How does a protein grip a surface where charged and oily side chains lie together? On this site of a bacterial 1,4-alpha-glucan branching enzyme, strands and loops mix arginine, lysine and aspartate with phenylalanine, leucine and isoleucine. A binder, here a nanobody, has to cover nonpolar groups without stranding charges away from water.

Target sequence: MSETQSTRDHETIRAWAEERDGRPAKIETSGEGGILRIDFRDPDDRMTVIEWEEFFEIFDESDLDFLYQEKTEDGGTSRFNKFVSAS

Starting nanobody: QVQLVESGGGLVQTGDSLRLSCAASGRTSLLALMGWFRQAPGKERELVAAIRWGSGRTYYADFAKGRFTISRDNAKNMLYLRMSSLKPEDTAVYYCAADDDPNTLDRAQFYDYWGQGTQVTVSS

This is the structural model for those sequences.
Amino acid sequence: MSETQSTRDHETIRAWAEERDGRPAKIETSGEGGILRIDFRDPDDRMTVIEWEEFFEIFDESDLDFLYQEKTEDGGTSRFNKFVSAS
Amino acid sequence: QVQLVESGGGLVQTGDSLRLSCAASGRTSLLALMGWFRQAPGKERELVAAIRWGSGRTYYADFAKGRFTISRDNAKNMLYLRMSSLKPEDTAVYYCAADDDPNTLDRAQFYDYWGQGTQVTVSS
């Protein structure tokens, strides 16, 4: 079973994503802020690519943790990630 | 806010084919990822196949490659699993699942919506 890690550190999140050709994105909602995603360049009409500054403003305001995995069990690079409420 | 209802399970013989269906209703605009999972007695629930709802990109567990095909019909909000060359080890309860995050992939614990399951039994 591959190790899942958790972080709130902005630089760790950015580095993890960019190493995997990921971009900061959000899904617009009727409310404030939107729902955060890492976009791995697989087309999705709902996603809007944003700057890291806006991404982390939403991340902090929403009190989120970033769950992620470095490597799959096969040793390949993992793209698994999830944003979860810290509370 | 999304309801999932599976159908199509049953008792079949080794070598048979079977098609499972899953009807999604409610706030289907939340769907980004749908998948089929299965659970045999005494085992953990495992991914069979998943599909990104928008793009149609698919992902298969190794045991499913070449035998199972996942597909969807966006207009009808239906998810399908065509299973062929069935074996006794495919005996399990099959679950339809959905999530609003396509990056959830095979992590069952993070899928937000689940059906009640449909039993597939493959006799030798």

All structures here are predicted, and every outcome is computed from the modelled interface rather than measured. Numbering runs sequentially along each chain, not by an antibody scheme.

At the start, the nanobody works mostly through its third binding loop, CDR3. Its Asp99, Asp100 and Asp101 face target Arg37 and Lys82, while its Asn103, Arg107 and Phe110 meet target Phe40 or Phe80. From CDR2, Arg52 pairs with target Asp42. Every mutation is in the nanobody, and each mutant is compared with the parent sequence, the best design up to that point.

## Position 110

Problem: What does a ring hydroxyl do when CDR3 changes from phenylalanine 110 to tyrosine?

Solution: Predicted affinity is about the same, and the parent sequence stays. Either ring rests against target Leu67, Phe80 and Lys82, so the hydroxyl appears to add little. The binder's Leu30 also gains a backbone hydrogen bond to target Arg46.

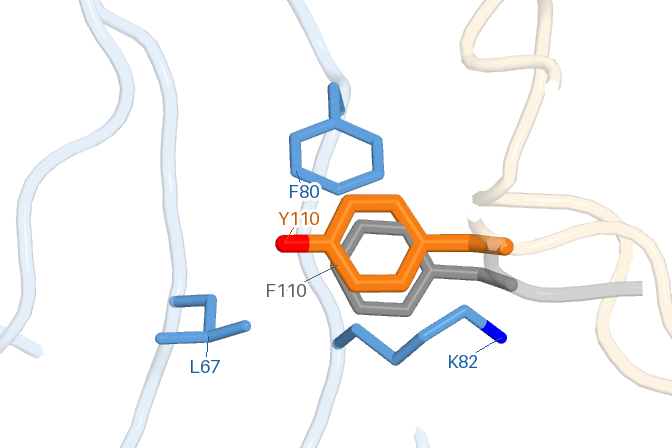
Phenylalanine 110 to tyrosine, with the old side chain gray, the new one orange, and target Leu67, Phe80 and Lys82 blue. These views use one predicted model apiece and draw its polar contacts as dashes; the text goes by what most predictions agree on, which may be fewer bonds.

## Position 101

Problem: Mutating aspartate 101 to glutamate keeps the charge and adds a methylene. Does length matter?

Solution: The mutant is a poorer predicted binder. Asp101 lies against target Arg37 and forms salt bridges with it and with target Lys82. With glutamate, the model cannot place the nanobody reliably, which suggests that the carboxylate's reach matters as well as its charge.

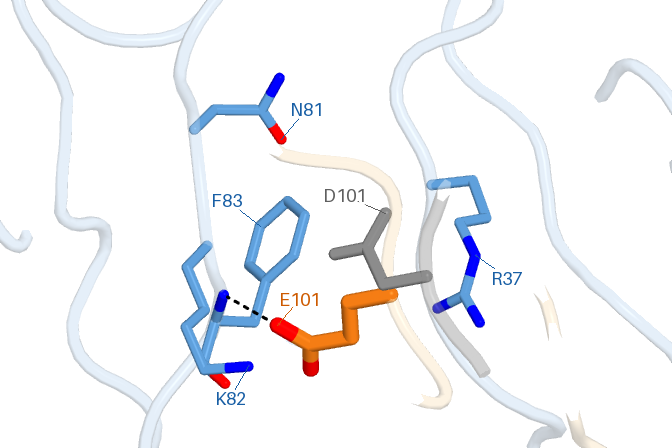
Aspartate 101 to glutamate, beside target Arg37, Asn81, Lys82 and Phe83.

## Position 99

Problem: What follows from reversing a CDR3 charge, aspartate 99 to lysine?

Solution: Predicted affinity falls sharply. Asp99 forms a salt bridge with target Lys82, and the mutant has no dependable binding geometry. A lysine here would plausibly turn attraction into repulsion.

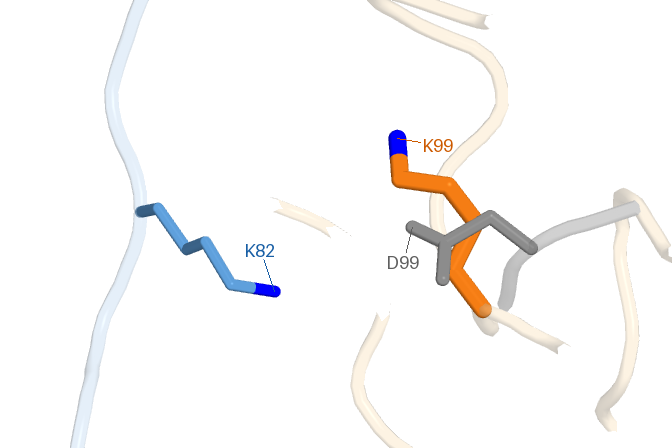
Aspartate 99 to lysine, with target Lys82.

## Position 104

Problem: Both side chains can form hydrogen bonds, so how does threonine 104 to asparagine fare?

Solution: By the model, this mutant is far less likely to bind. Thr104 in CDR3 hydrogen-bonds to target Lys82, whereas asparagine leaves the complex uncertain. The longer amide may not fit where a compact hydroxyl does.

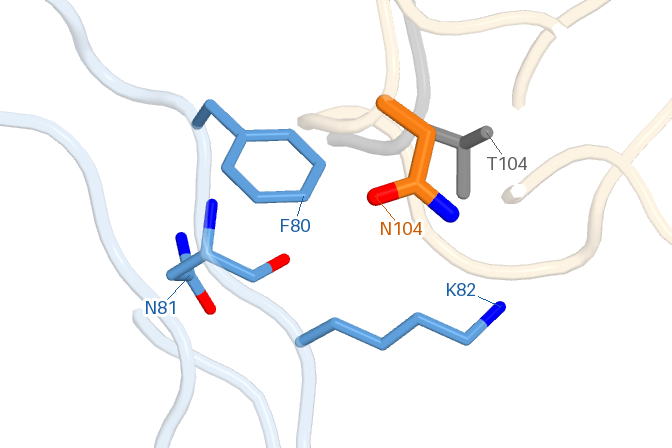
Threonine 104 to asparagine, near target Phe80, Asn81 and Lys82.

## Positions 52, 99 and 103

Problem: What is the joint effect of arginine 52 to serine, aspartate 99 to asparagine and asparagine 103 to valine?

Solution: The set is predicted to destabilize the complex greatly. In the parent sequence, Arg52 pairs with target Asp42 and Asp99 with target Lys82, while Asn103 hydrogen-bonds to the backbone of target Ile38 and touches target Phe40 and Asn81. Those charges and that amide all go at once, and no trustworthy arrangement emerges, so no single mutation can be blamed.

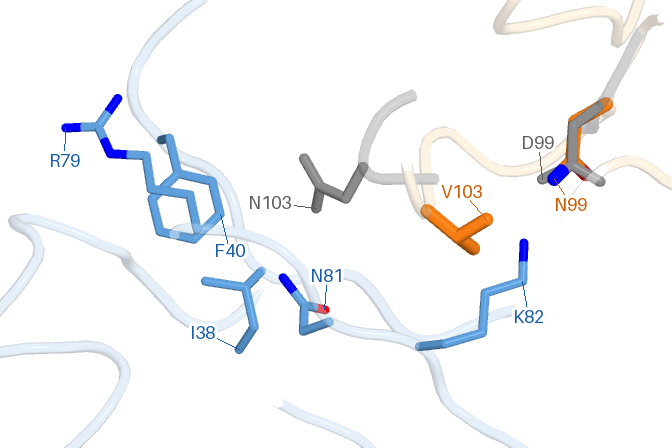
Asparagine 103 to valine and aspartate 99 to asparagine, overlaid on the parent's pose near target Ile38, Phe40 and Lys82.

## Position 99 again

Problem: What if a neutral, polar group is used, as in aspartate 99 to glutamine?

Solution: This mutant is predicted to bind much worse, and its placement is unresolved. Glutamine can form hydrogen bonds but cannot replace the salt bridge to target Lys82. Together with the lysine and asparagine mutants, this points to a need for negative charge.

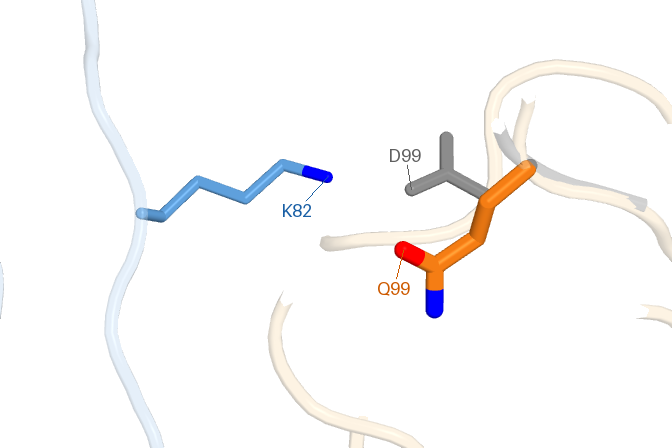
Aspartate 99 to glutamine, overlaid on the parent's pose beside target Lys82.

## Position 53

Problem: How does the complex respond to a smaller CDR2 side chain, tryptophan 53 to valine?

Solution: Predicted affinity rises, and this mutant becomes the parent sequence. Neither residue keeps a consistent contact with the target. The binder's Leu30 gains a backbone hydrogen bond to target Arg46, but that bond also appears with Tyr110 without benefit, so the contacts leave the gain unexplained.

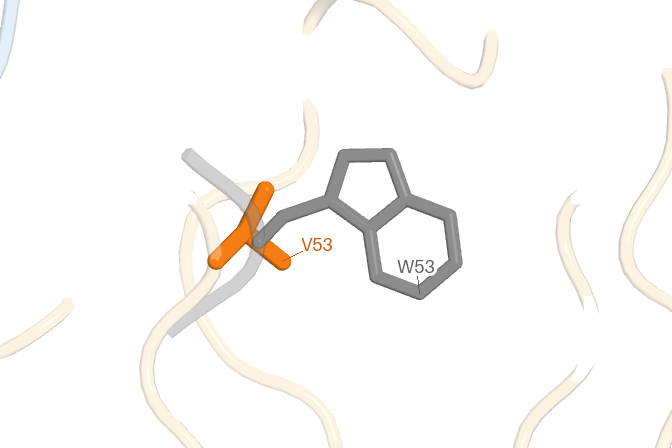
Tryptophan 53 to valine, with no target residue near enough to draw.

## Positions 30, 31 and 57

Problem: What comes of leucine 30 to tryptophan and leucine 31 to glutamate in CDR1, plus arginine 57 to tyrosine in CDR2?

Solution: The result is a far poorer predicted binder. Beforehand, Leu30 has its backbone hydrogen bond to target Arg46, Leu31 grazes that same arginine, and Arg57 brushes target Asp42. Afterward the model finds no convincing complex. Added bulk or altered charge could be responsible, but the effects cannot be separated.

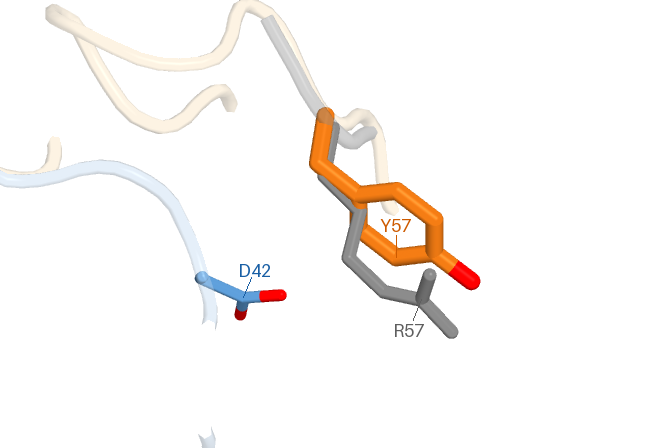
Arginine 57 to tyrosine, overlaid on the parent's pose near target Asp42.

## Position 31

Problem: Does moving a side-chain branch, leucine 31 to isoleucine, make a difference?

Solution: The mutant is predicted to bind better, and Ile31 joins Val53 in the parent sequence. Leu31 only skims target Arg46, and Ile31 has no lasting contact, so the effect is probably indirect, perhaps through loop shape.

Elsewhere, the binder's Ser55 gains a hydrogen bond to target Asp42, its Arg57 bonds to the backbone of target Phe40, and its Pro102 settles against Asp42. Its Leu30 loses the bond to target Arg46, and its Arg52 loses the salt bridge to Asp42.

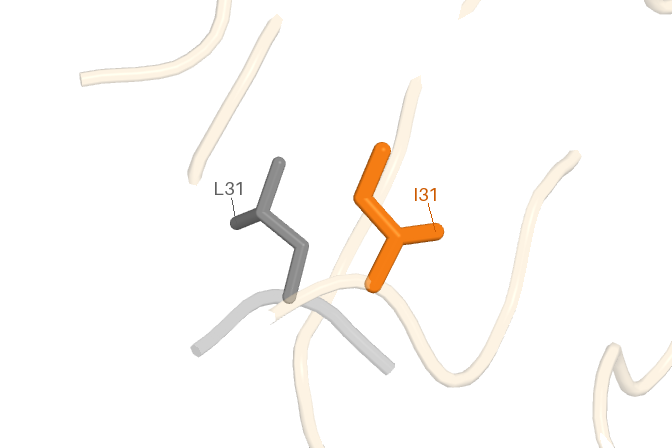
Leucine 31 to isoleucine, with no target residue close enough to show.

## Position 103

Problem: What does an aromatic ring bring to CDR3 in asparagine 103 to tyrosine?

Solution: Predicted affinity drops steeply. Tyrosine keeps contact with target Phe40 and trades target Asn81 for Arg79, but gives up the hydrogen bond to the backbone of target Ile38. The nanobody shifts, bringing CDR1 onto target Ile35 and Arg46 and restoring its Arg52 salt bridge, while its Arg57 lets go of Phe40. In this sequence, the gains apparently do not repay the losses.

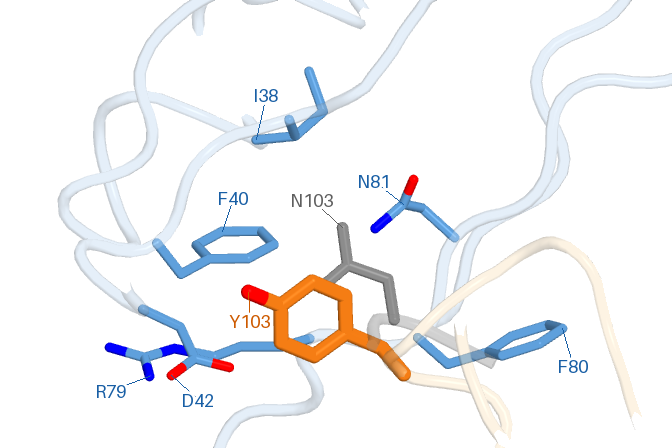
Asparagine 103 to tyrosine, among target Ile38, Phe40, Arg79 and Asn81.

## Positions 32, 103 and 104

Problem: What happens when asparagine 103 to tyrosine comes with alanine 32 to glycine and threonine 104 to serine?

Solution: The model makes this mutant much less likely to bind. Tyr103 again meets target Phe40 and Arg79 in a shifted complex, without the Ile38 bond. Ser104 only brushes target Phe80 and Lys82, losing threonine's hydrogen bond, and Gly32 just reaches target Arg46. New packing of the binder's Leu30 on target Thr29 and Ile35 seems insufficient to compensate.

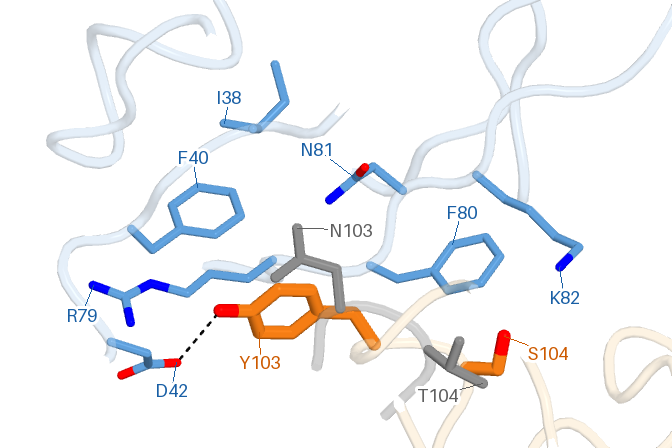
Asparagine 103 to tyrosine and threonine 104 to serine, near target Phe40, Arg79, Phe80 and Lys82.

## Position 32

Problem: What does removing a CDR1 methyl group do alone, in alanine 32 to glycine?

Solution: It is predicted to destabilize the complex. Ala32 has no regular target partner, and Gly32 makes only glancing contact with target Arg46. The binder regains its Leu30 backbone bond and Arg52 salt bridge, but its Ser55 and Arg57 lose their hydrogen bonds to target Asp42 and Phe40. Glycine's flexibility may let the loops rearrange.

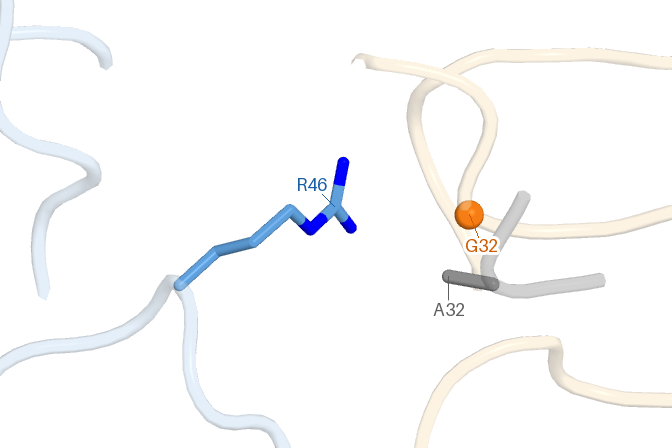
Alanine 32 to glycine, with target Arg46.

## Position 100

Problem: How does a nonpolar residue fare among the CDR3 acids, with aspartate 100 to isoleucine?

Solution: The mutant is a much poorer predicted binder. Asp100 holds target Arg37 through a salt bridge and a backbone hydrogen bond, and with isoleucine the docking becomes uncertain. Losing the charge pair is a likely cost in this arrangement of the loops.

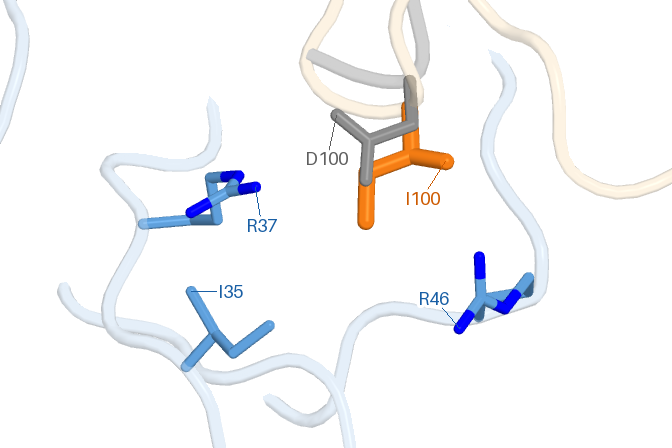
Aspartate 100 to isoleucine, near target Ile35, Arg37 and Arg46.

## Positions 32, 100 and 103

Problem: What is the joint effect of alanine 32 to glycine, aspartate 100 to isoleucine and asparagine 103 to tyrosine?

Solution: Together they are predicted to stabilize the complex, and all three enter the parent sequence, although each is unfavorable alone. Ile100 loses the salt bridge to target Arg37 but keeps the backbone hydrogen bond. Tyr103 gives up target Ile38 and lies against target Phe40 and Arg79, while Gly32 lightly touches target Arg37 and Arg46.

The nanobody shifts. Its Ser29 and Ile31 gain backbone hydrogen bonds to target Arg46, and its Leu30 covers target Ile35. Its Arg57 loses the bond to Phe40 but also leaves the like charge of Arg79. Much of this occurs in the other Tyr103 mutants too, so the contacts do not fully explain the reversal. Perhaps glycine and isoleucine accommodate the shift that accompanies tyrosine; the credit belongs to the combination.

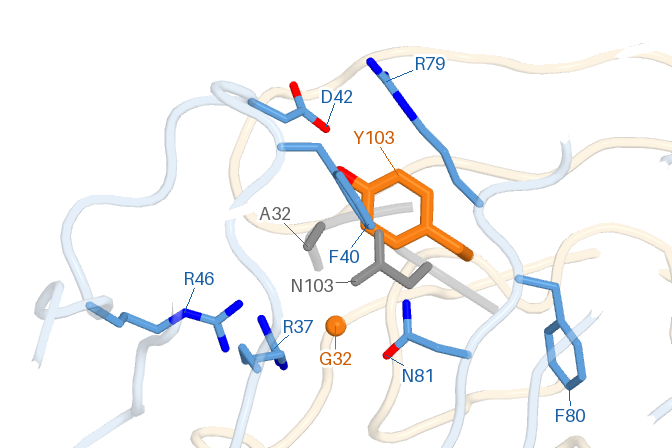
Asparagine 103 to tyrosine and alanine 32 to glycine, with target Arg37, Phe40, Arg46 and Arg79.

## Position 101 in a new setting

Problem: With isoleucine now next door, what does aspartate 101 to glutamate do?

Solution: Predicted affinity falls a long way. Asp101 now rests against target Lys82 and forms a salt bridge with it, and glutamate again yields no reliable structure. The shorter acid seems to fit better in both settings.

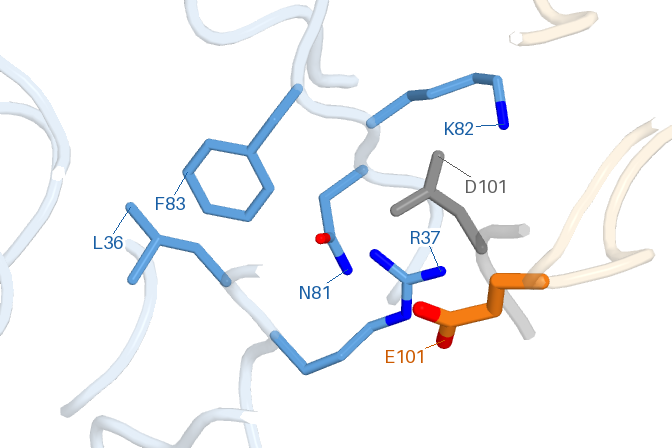
Aspartate 101 to glutamate, near target Leu36, Arg37 and Lys82.

## A ring at position 101

Problem: What about restricting the backbone, with aspartate 101 to proline?

Solution: Binding is predicted to be far worse, and the model settles on no clear placement. Proline cannot form aspartate's salt bridge with target Lys82, and it may also distort CDR3.

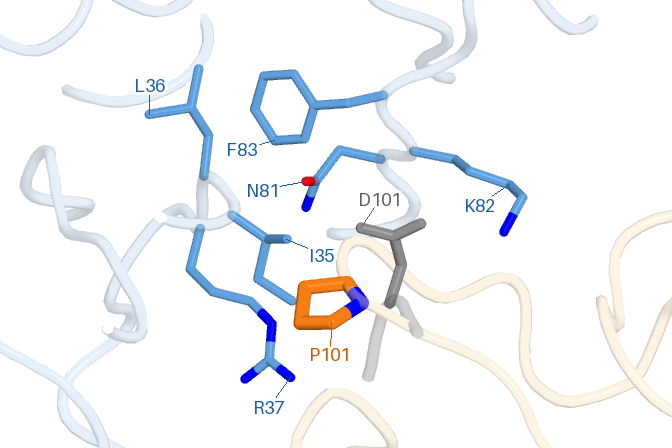
Aspartate 101 to proline, overlaid on the parent's pose near target Arg37, Lys82 and Phe83.

## Position 102

Problem: What follows from freeing the backbone, with proline 102 to leucine?

Solution: This mutant is far less likely to bind, by the model. Pro102 sits against target Arg37, whereas the leucine mutant cannot be positioned with confidence. Since leucine is also nonpolar, proline's compact shape or rigidity is probably what counts.

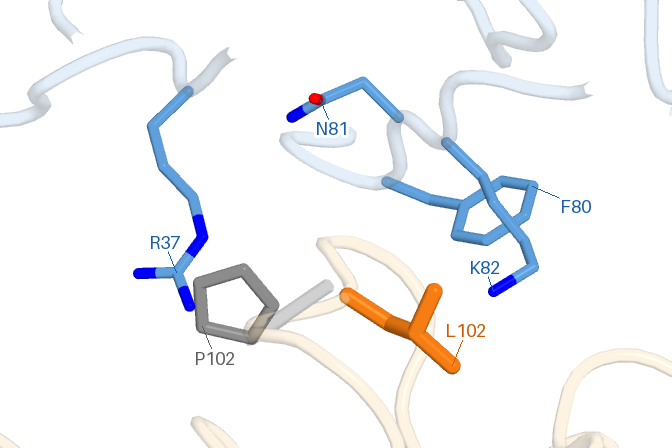
Proline 102 to leucine, overlaid on the parent's pose near target Arg37, Phe80, Asn81 and Lys82.

## Position 27

Problem: Does removing a CDR1 charge, arginine 27 to asparagine, matter?

Solution: Predicted affinity is essentially unchanged, so the parent sequence is kept. Arg27 only grazes target Thr29 and Asn27 finds no steady partner, consistent with a position at the edge of the interface.

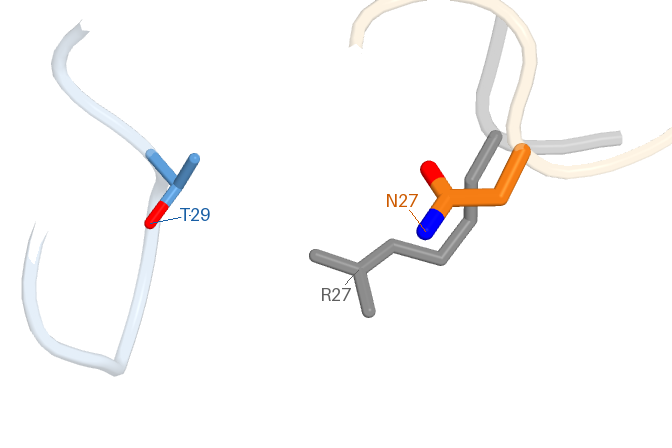
Arginine 27 to asparagine, with target Thr29.

## An aromatic at position 102

Problem: How does a larger, polar ring fare, in proline 102 to tyrosine?

Solution: The mutation is predicted to destabilize the complex severely. Proline's packing on target Arg37 gives way to faint contacts with target Arg37, Asp42, Asp44, Arg46 and Met47. Backbone bonds to Arg46 pass from the binder's Ser29 and Ile31 to its Leu30 and Ile100. Its Asp101 gains a salt bridge to Arg37, but its Ser55 loses the hydrogen bond to Asp42. As with leucine, the loop may need proline's shape.

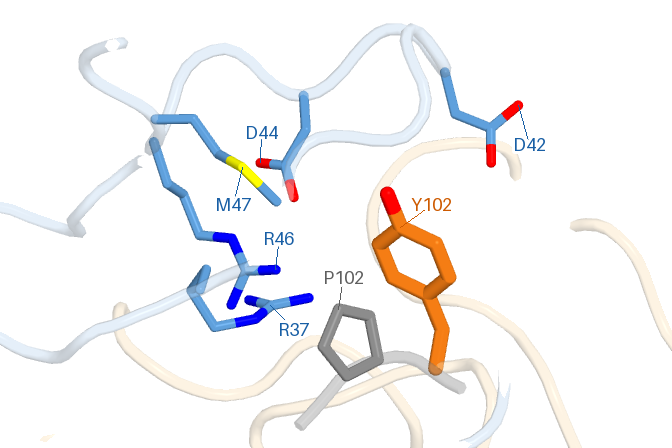
Proline 102 to tyrosine, among target Arg37, Asp42, Asp44, Arg46 and Met47.

## What this target wants

The best design carries leucine 31 to isoleucine, alanine 32 to glycine, tryptophan 53 to valine, aspartate 100 to isoleucine and asparagine 103 to tyrosine. It is a far better predicted binder than the start, with a confidently modelled interface.

Final nanobody: QVQLVESGGGLVQTGDSLRLSCAASGRTSLIGLMGWFRQAPGKERELVAAIRVGSGRTYYADFAKGRFTISRDNAKNMLYLRMSSLKPEDTAVYYCAADIDPYTLDRAQFYDYWGQGTQVTVSS

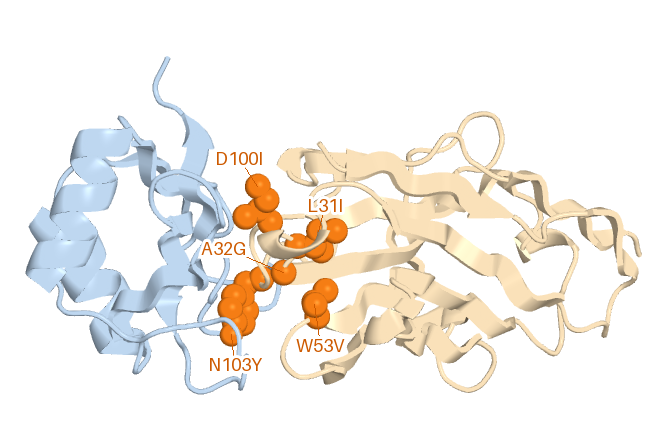
The whole final complex, with the target pale blue, the binder pale orange, and side chains that differ from the start as orange spheres.

The predictions favor negative charge around target Lys82, supplied by the binder's Asp99, Asp101 and Asp112, with the short acid preferred at 101. They also favor proline at 102 against target Arg37, and threonine at 104. The binder's Thr104, Arg107 and Phe110 cover target Phe80, and tyrosine serves about equally well at 110.

Around this CDR3 core, CDR1 offers backbone hydrogen bonds to target Arg46 and a nonpolar Leu30 to target Thr29 and Ile35, while Arg52 and Ser55 of CDR2 give target Asp42 polar partners. Valine at 53 and isoleucine at 31 appear to help indirectly.

The predictions disfavor removing the charge at 99, lengthening or removing the acid at 101, putting larger residues at 102, and asparagine at 104. They favor the binder's Gly32, Ile100 and Tyr103 as a set, and disfavor any of them alone.